Scientist: The target is a DUF2285 domain-containing protein from Sphingomonadaceae: MPCTVFEVRRLAPEASVATRYDQQHFVTYARLLSAERAGADWREAASSILLCDVDRDPDGSRQCWESHLARAHWVVGA

The starting nanobody, numbered sequentially along its chain, is: QVQLVESGGGLVQAGGSLRLSCAASGSITNILRMGWYRQAPGKQRELVAAILVGDIIEYADSVKGRFTISRDNAKNTVYLQMNSLKPGDTAVYYCNLRLFIGIEIYDYWGQGTQVTVSS

This is the structural model for those sequences.
Amino acid sequence: MPCTVFEVRRLAPEASVATRYDQQHFVTYARLLSAERAGADWREAASSILLCDVDRDPDGSRQCWESHLARAHWVVGA
Amino acid sequence: QVQLVESGGGLVQAGGSLRLSCAASGSITNILRMGWYRQAPGKQRELVAAILVGDIIEYADSVKGRFTISRDNAKNTVYLQMNSLKPGDTAVYYCNLRLFIGIEIYDYWGQGTQVTVSS
Repeated sequence: MPCTVFEVRRLAPEASVATRYDQQHFVTYARLLSAERAGADWREAASSILLCDVDRDPDGSRQCWESHLARAHWVVGA
Repeated sequence: QVQLVESGGGLVQAGGSLRLSCAASGSITNILRMGWYRQAPGKQRELVAAILVGDIIEYADSVKGRFTISRDNAKNTVYLQMNSLKPGDTAVYYCNLRLFIGIEIYDYWGQGTQVTVSS
């Protein structure tokens, strides 16, 4: 059985309402917030949580991490 | 169809302690956040403490080390232990539950419980 793993997009949604993507990824959002609270380096969070290839595409990985972290704060955070 | 019932507020001297409880009932799935906010007269409502999905705990800087949030999953209840209370902690404390229902996010709020800290 394949795992139910929803593909992480390059950029998280910027909509003013919740989206299906958010509903599918709120656990990923929580992991990003947990890593941020733990003081994790963004490269580590991007690679391990968002599965970015930071070495091959550092700028894209940074944008992916920034957009998903901002979305995580909106969806889950206080 | 979610109801939140807060309890535990009251009048207490500075340096004292209170424990707030918030019991949640109804159709509760996909919880994003459960916790406590407070609002003093003339001020904006502010976060006090929350338990986020993934068991992430957040505190306002002003309460770190004095307040402890916890939950009892069997009772769908969240608690706020407030120690070393200061007059600046005086506010109405609100329980909050944020969750997905389908693809929509809903916030539910309790009616609020008054906490008054006297000198």

Colleague: Every structure and outcome here is a computed prediction, with nothing measured in a lab.

Scientist: With the G102D swap in CDR3, does the binder become less sticky toward the target?

Colleague: Yes, it is predicted to be far less sticky, so the start remains our working design. Gly102 only grazes target Gln23. Aspartate makes a backbone hydrogen bond there, but other contacts rearrange, and binder Arg98 loses its bond to target Trp74. The loop may need glycine's flexibility.

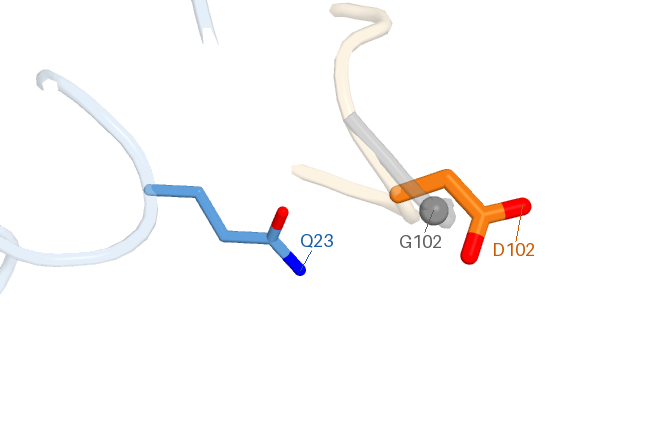
G102D beside target Gln23, with the old residue in gray, the new in orange and the target in blue. Throughout, dashed lines are the polar contacts of just the one model drawn; the text goes by what most predictions agree on, which may be fewer bonds.

Scientist: Which bin does R98K go in: stronger binder, weaker binder or no change?

Colleague: Weaker binder, by the prediction, so we keep arginine. This CDR3 residue hydrogen-bonds to the backbone of target Trp74 and Val75, while lysine reaches only Val75. Arginine's broad, branched tip probably bridges the two in a way that a single amine cannot.

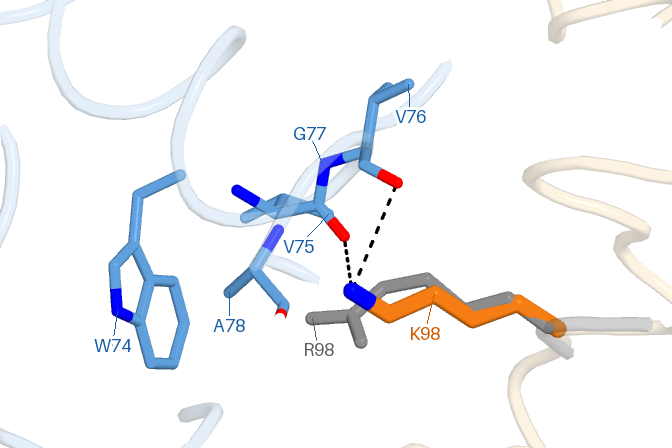
R98K with the target stretch from Trp74 to Ala78.

Scientist: Does the variant with L32R and V53T bind more tightly than the working design?

Colleague: No, it is expected to bind far less tightly. Leu32 in CDR1 lies against target Phe26 and Val75, and Val53 in CDR2 against Phe26 and Ala30. The variant cannot be placed reliably, so its contacts are unknown. Polar groups plausibly suit this greasy patch poorly, though I cannot separate the two swaps.

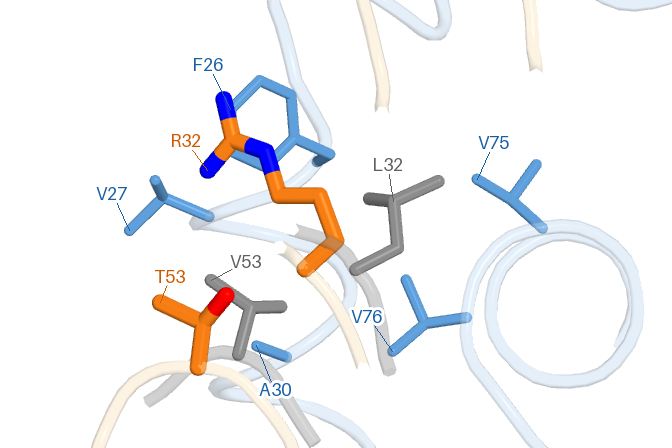
L32R and V53T laid onto the earlier pose, near target Phe26, Ala30 and Val75.

Scientist: So if I introduce F100Y and E104V, does binding go down?

Colleague: No, predicted binding goes up, and this becomes the working design. In CDR3, Phe100 touches target Ala18, Asp22, Gln23, Phe26 and Val75, whereas tyrosine keeps just Gln23 and Phe26. Position 104 has no steady contact either way. Among other shifts, binder Val53 picks up target Val27, and binder Ile56 trades target Ser34 for Arg31. None of this clearly explains the gain or assigns it to one swap.

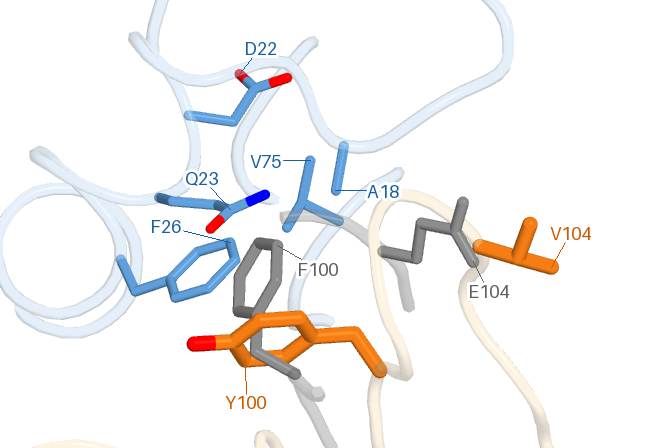
F100Y and E104V with target Ala18, Asp22, Gln23, Phe26 and Val75.

Scientist: After E58R and I103D, is binding to the target going down?

Colleague: Yes, modelled binding goes down, and neither swap is kept. Glu58 in CDR2 forms a salt bridge with target Arg37. Arginine reaches additional target residues, Leu33 and Ala78, but puts a positive charge beside Arg37, a likely penalty. At binder position 103, both residues touch target Val17 and pair with Ala18 backbone to backbone.

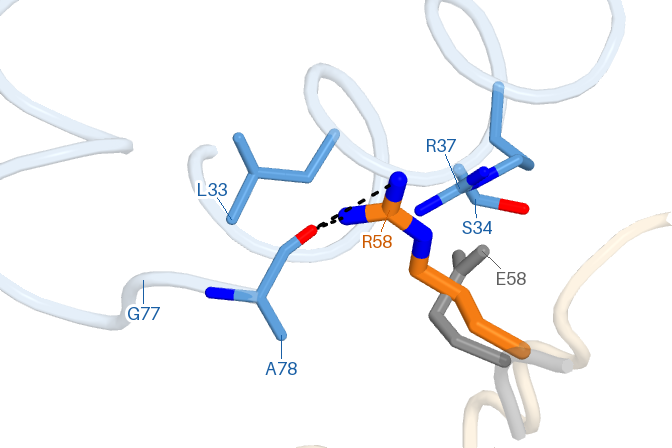
E58R among target Leu33, Ser34, Arg37 and Ala78.

Scientist: With L52F and E58N, does the binder become less sticky?

Colleague: Yes, less sticky in the prediction. Binder Leu52 touches target Ala30 and Val76, while the bulkier phenylalanine retains only Val76. Asn58 still rests on target Ser34 and Arg37, but without glutamate's hydrogen bond or salt bridge. Either loss could matter, and we drop both swaps.

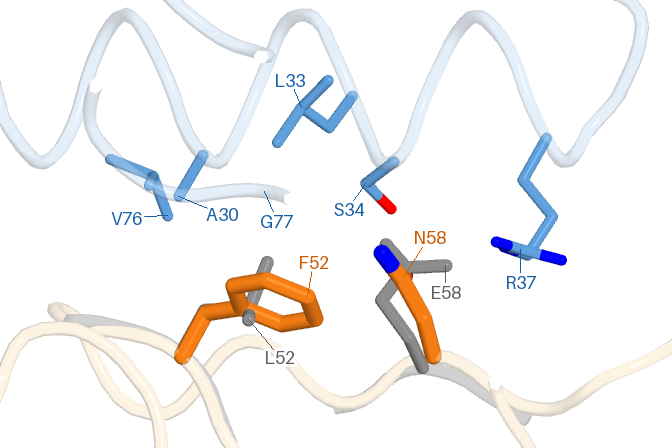
L52F and E58N with target Ala30, Ser34, Arg37 and Val76.

Scientist: How would you sort R33F with I56L: stronger, weaker or no change?

Colleague: A much weaker binder, as computed. Arg33 in CDR1 hydrogen-bonds to the backbone of target Val76 and Gly77. Phenylalanine cannot donate those bonds and simply leans on target Ala78. Leu56 keeps isoleucine's contacts with target Ala30 and Arg31, so I suspect the missing arginine, though this pair does not isolate it.

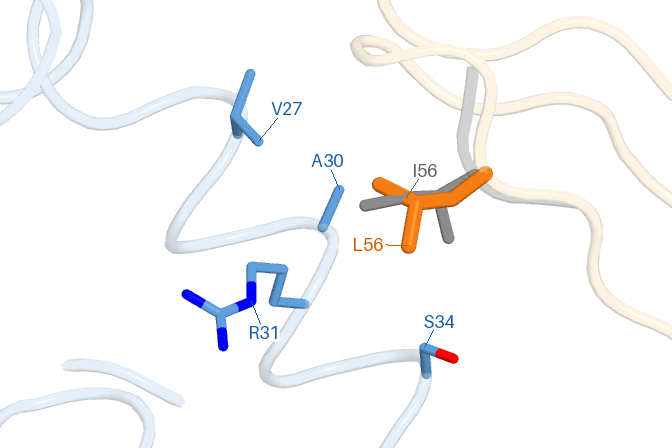
I56L beside target Val27, Ala30, Arg31 and Ser34.

Scientist: Does the I103N variant bind more tightly than the working design?

Colleague: Yes, it is predicted to bind more tightly, and we carry it forward. Like isoleucine, asparagine touches target Val17 and makes a backbone-to-backbone hydrogen bond with Ala18. With the same contacts before and after, the reason for the gain is unclear.

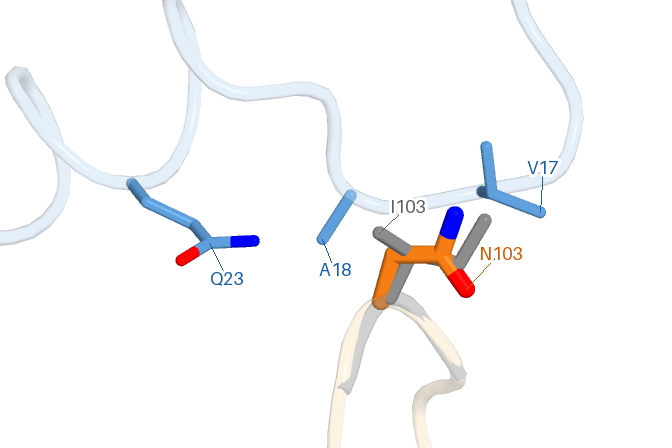
I103N near target Val17, Ala18 and Gln23.

Scientist: If I introduce R33T, V53G and G102L together, does binding go down?

Colleague: Yes, expected binding drops sharply, and no dependable pose emerges. The swaps remove the arginine that bonds to target Val76 and Gly77, strip the valine from target Phe26 and Val27, and add bulk near target Gln23. Any of these could contribute, and none is kept.

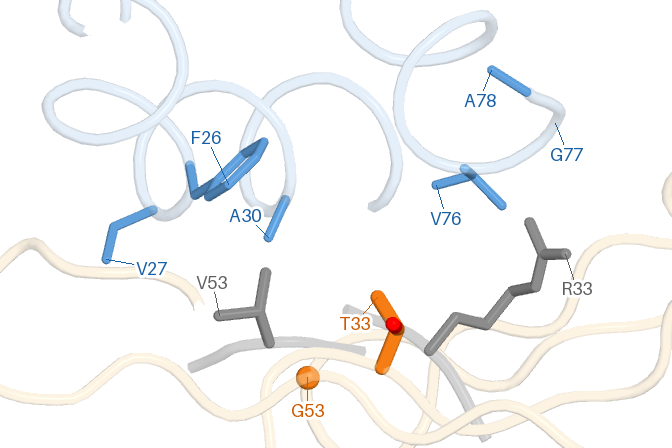
V53G and R33T with target Phe26, Val27, Val76 and Gly77.

Scientist: After T29S, is binding going down?

Colleague: No, computed binding stays about level. Neither threonine nor serine at this CDR1 position makes steady contact with the target, so losing a methyl group probably matters little. The working design keeps threonine.

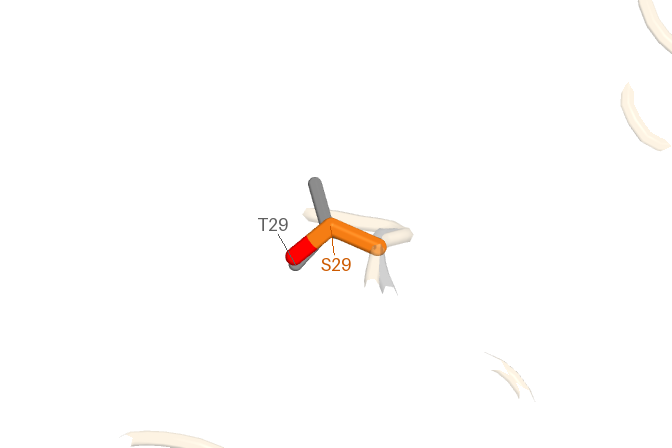
T29S, with no target residue close enough to draw.

Scientist: With M34V, E58I and L99R, does the binder become less sticky?

Colleague: No, it is predicted to be stickier, and all three join the working design. Ile58 gives up the salt bridge but still lies against target Ser34 and Arg37, perhaps suiting the hydrocarbon part of that arginine. Binder positions 34 and 99 have no steady target contact before or after. The salt bridge looks dispensable in this combination, but no single swap can take the credit.

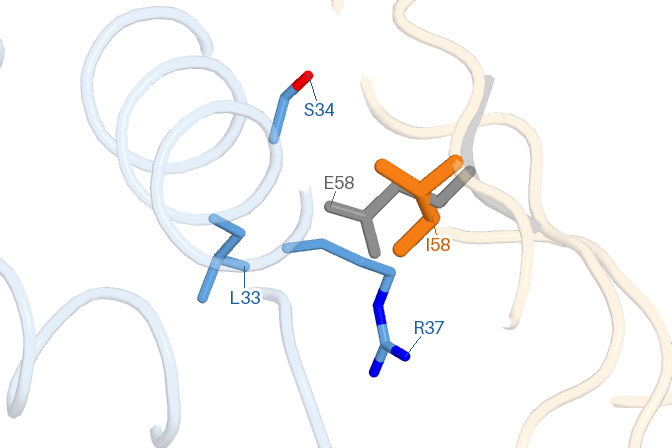
E58I beside target Leu33, Ser34 and Arg37.

Scientist: Sort the reversal N103I for me: stronger, weaker or no change?

Colleague: Essentially no change in predicted binding, so Asn103 stays. Both residues meet target Val17 and bond to the backbone of Ala18. Asparagine's earlier advantage does not reappear, which suggests that it depends on the surrounding sequence.

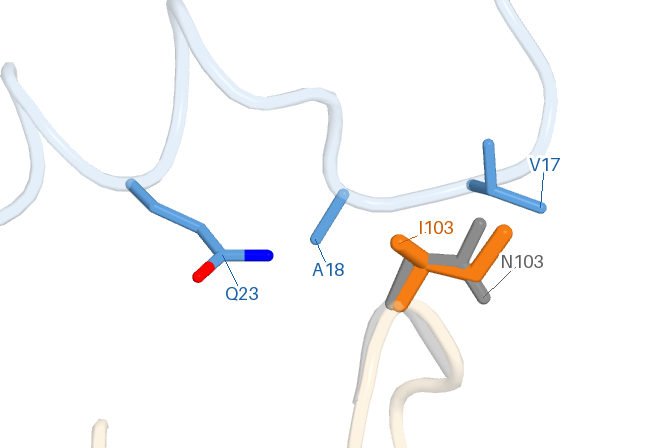
N103I with target Val17, Ala18 and Gln23.

Scientist: Does N103D bind more tightly than the working design?

Colleague: No, about as tightly in the model, and it is not adopted. Aspartate preserves the same contacts with target Val17 and Ala18. The hydrogen bond uses only backbone atoms, which may be why greasy, neutral polar and acidic side chains all serve here.

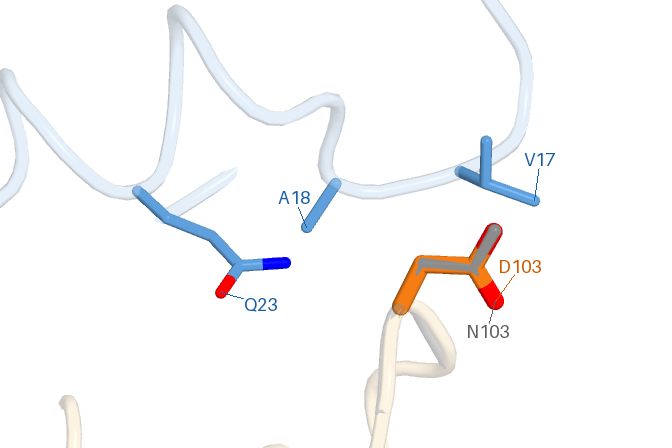
N103D next to target Val17, Ala18 and Gln23.

Scientist: So if I combine L32R, I56V and N103D, does binding go down?

Colleague: Yes, predicted binding drops steeply, and the variant has no trustworthy placement. In the working design, Leu32 touches target Phe26, and Ile56 touches target Ala30 and Arg31. N103D alone is neutral, which points toward the other two swaps. Both variants carrying L32R fare badly, suggesting that charge is unwelcome beside Phe26, although shortening Ile56 may also cost something.

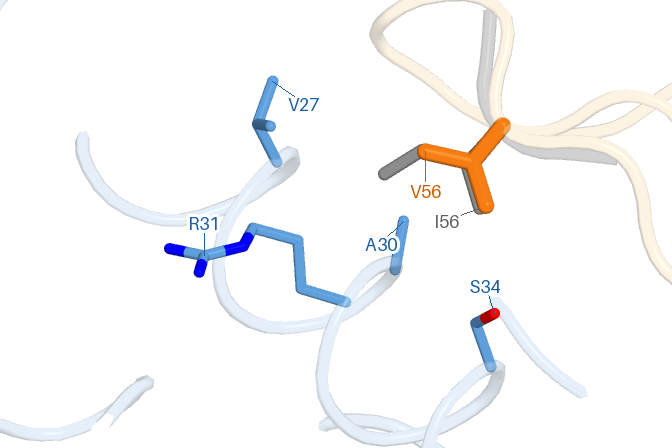
I56V laid onto the earlier pose, near target Val27, Ala30, Arg31 and Ser34.

Scientist: After R33L, Y100S and N103G, is binding going down?

Colleague: Yes, modelled binding goes far down, and the binder shifts on the target. Leu33 touches target Phe26 and Val76 but lacks arginine's hydrogen bond to Val76. Ser100 loses the ring's contacts with target Gln23 and Phe26, and Gly103 lets go of target Val17 and Ala18. Several footholds change at once, so their separate costs are unknown.

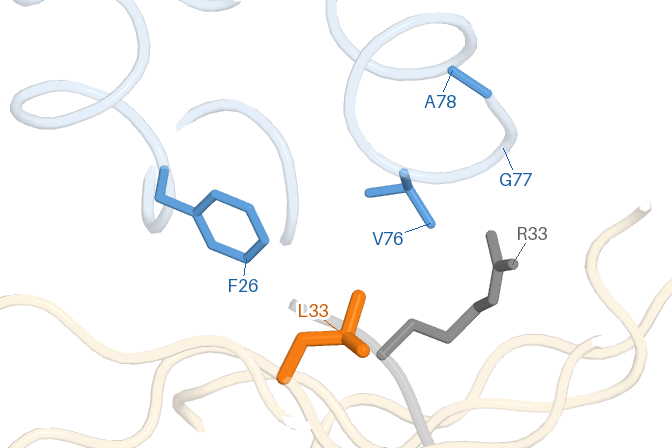
R33L with target Phe26, Val76, Gly77 and Ala78.

Scientist: With R33D alone, does the binder become less sticky?

Colleague: Yes, far less sticky by the prediction, so Arg33 stays. Its bond to the backbone of target Val76 disappears, and the binder takes a different pose in which aspartate just brushes target Arg31 and Ser34. A backbone carbonyl needs a hydrogen-bond donor, so a long, positive donor probably fits where a short acid cannot.

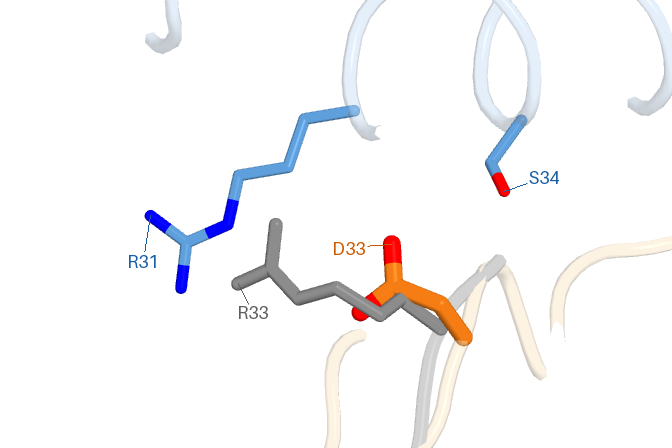
R33D near target Arg31 and Ser34, with the old binder laid onto the new pose.

Scientist: Where does Y59K belong: stronger, weaker or no change?

Colleague: No real change is predicted, and we retain tyrosine. Either residue at this CDR2 position only skims target Arg37, presumably too lightly for the ring or the added charge to count.

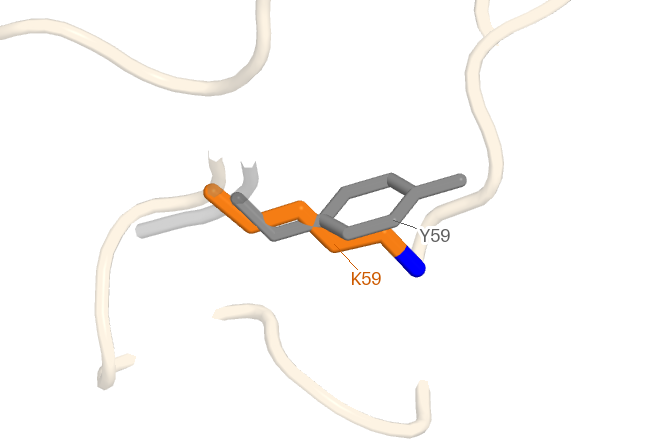
Y59K, with no target residue near enough to be shown.

Scientist: Does Y100F bind more tightly than the working design?

Colleague: No, it is expected to bind about as tightly, so Tyr100 remains. Both rings rest on target Gln23 and Phe26, and the hydroxyl seems to add little. That hints that E104V contributes to the earlier paired gain, though the surrounding sequence now differs.

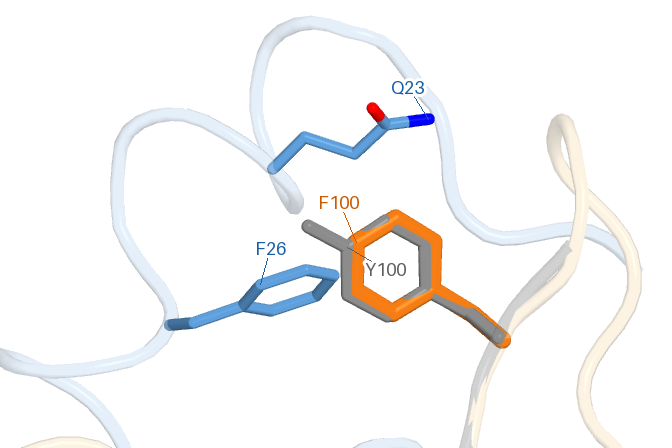
Y100F against target Gln23 and Phe26.

Scientist: And if I introduce I105Y, does binding go down?

Colleague: Yes, computed binding drops a long way, so we keep isoleucine. Both residues at this CDR3 position touch target Ala18, Trp74 and Val75, but with tyrosine, binder Asn103 loses target Val17. The larger ring may nudge the loop, although that small change in contacts hardly explains so large a drop.

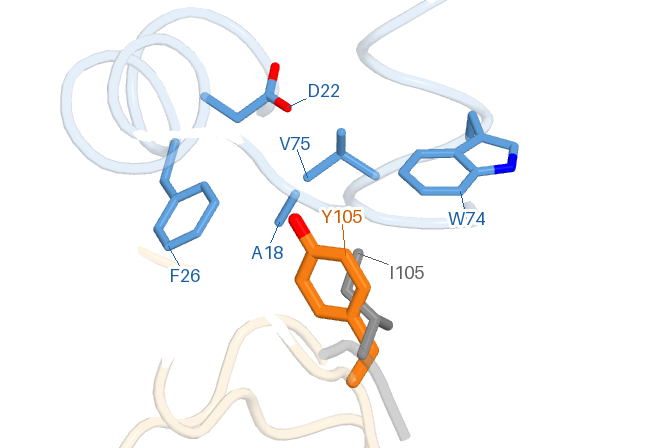
I105Y among target Ala18, Asp22, Phe26, Trp74 and Val75.

Scientist: Which design comes out best overall?

Colleague: The one carrying M34V, E58I, L99R, F100Y, I103N and E104V. It is predicted to bind far better than the start, with a confidently modelled interface. Its sequence is: QVQLVESGGGLVQAGGSLRLSCAASGSITNILRVGWYRQAPGKQRELVAAILVGDIIIYADSVKGRFTISRDNAKNTVYLQMNSLKPGDTAVYYCNLRRYIGNVIYDYWGQGTQVTVSS

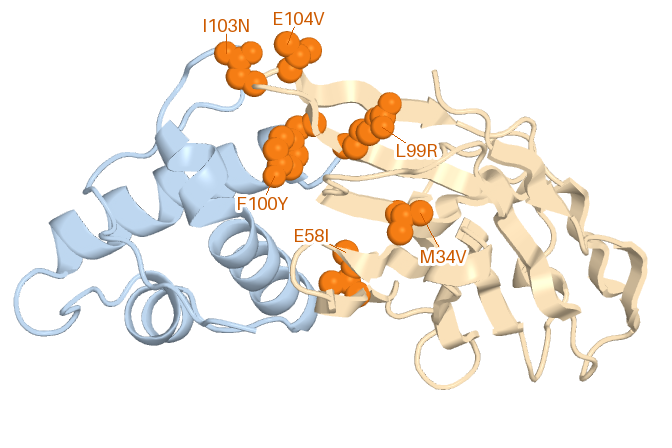
The whole final complex, with the target in pale blue, the binder in pale orange and side chains that differ from the start as orange spheres.

Scientist: What does this target want from a binder?

Colleague: The predictions favor arginines at binder positions 33 and 98, donating hydrogen bonds to the target backbone from Trp74 to Val76. Single swaps support both. They also favor aliphatic side chains at binder positions 32, 52, 53 and 56, covering the target helix around Phe26 and Ala30, though that evidence comes from combined swaps.

In CDR3, they favor tyrosine or phenylalanine at 100 against target Gln23 and Phe26, glycine at 102, and isoleucine at 105 against target Ala18, Trp74 and Val75. Binder position 103 pairs with target Ala18 through its backbone and accepts asparagine, isoleucine or aspartate. Beside target Arg37, binder position 58 can be glutamate or, with its accompanying swaps, isoleucine.

They argue against replacing either arginine, putting aspartate at 102 or enlarging 105 to tyrosine. Less directly, they warn against bringing charge onto target Phe26 or pressing an arginine against target Arg37.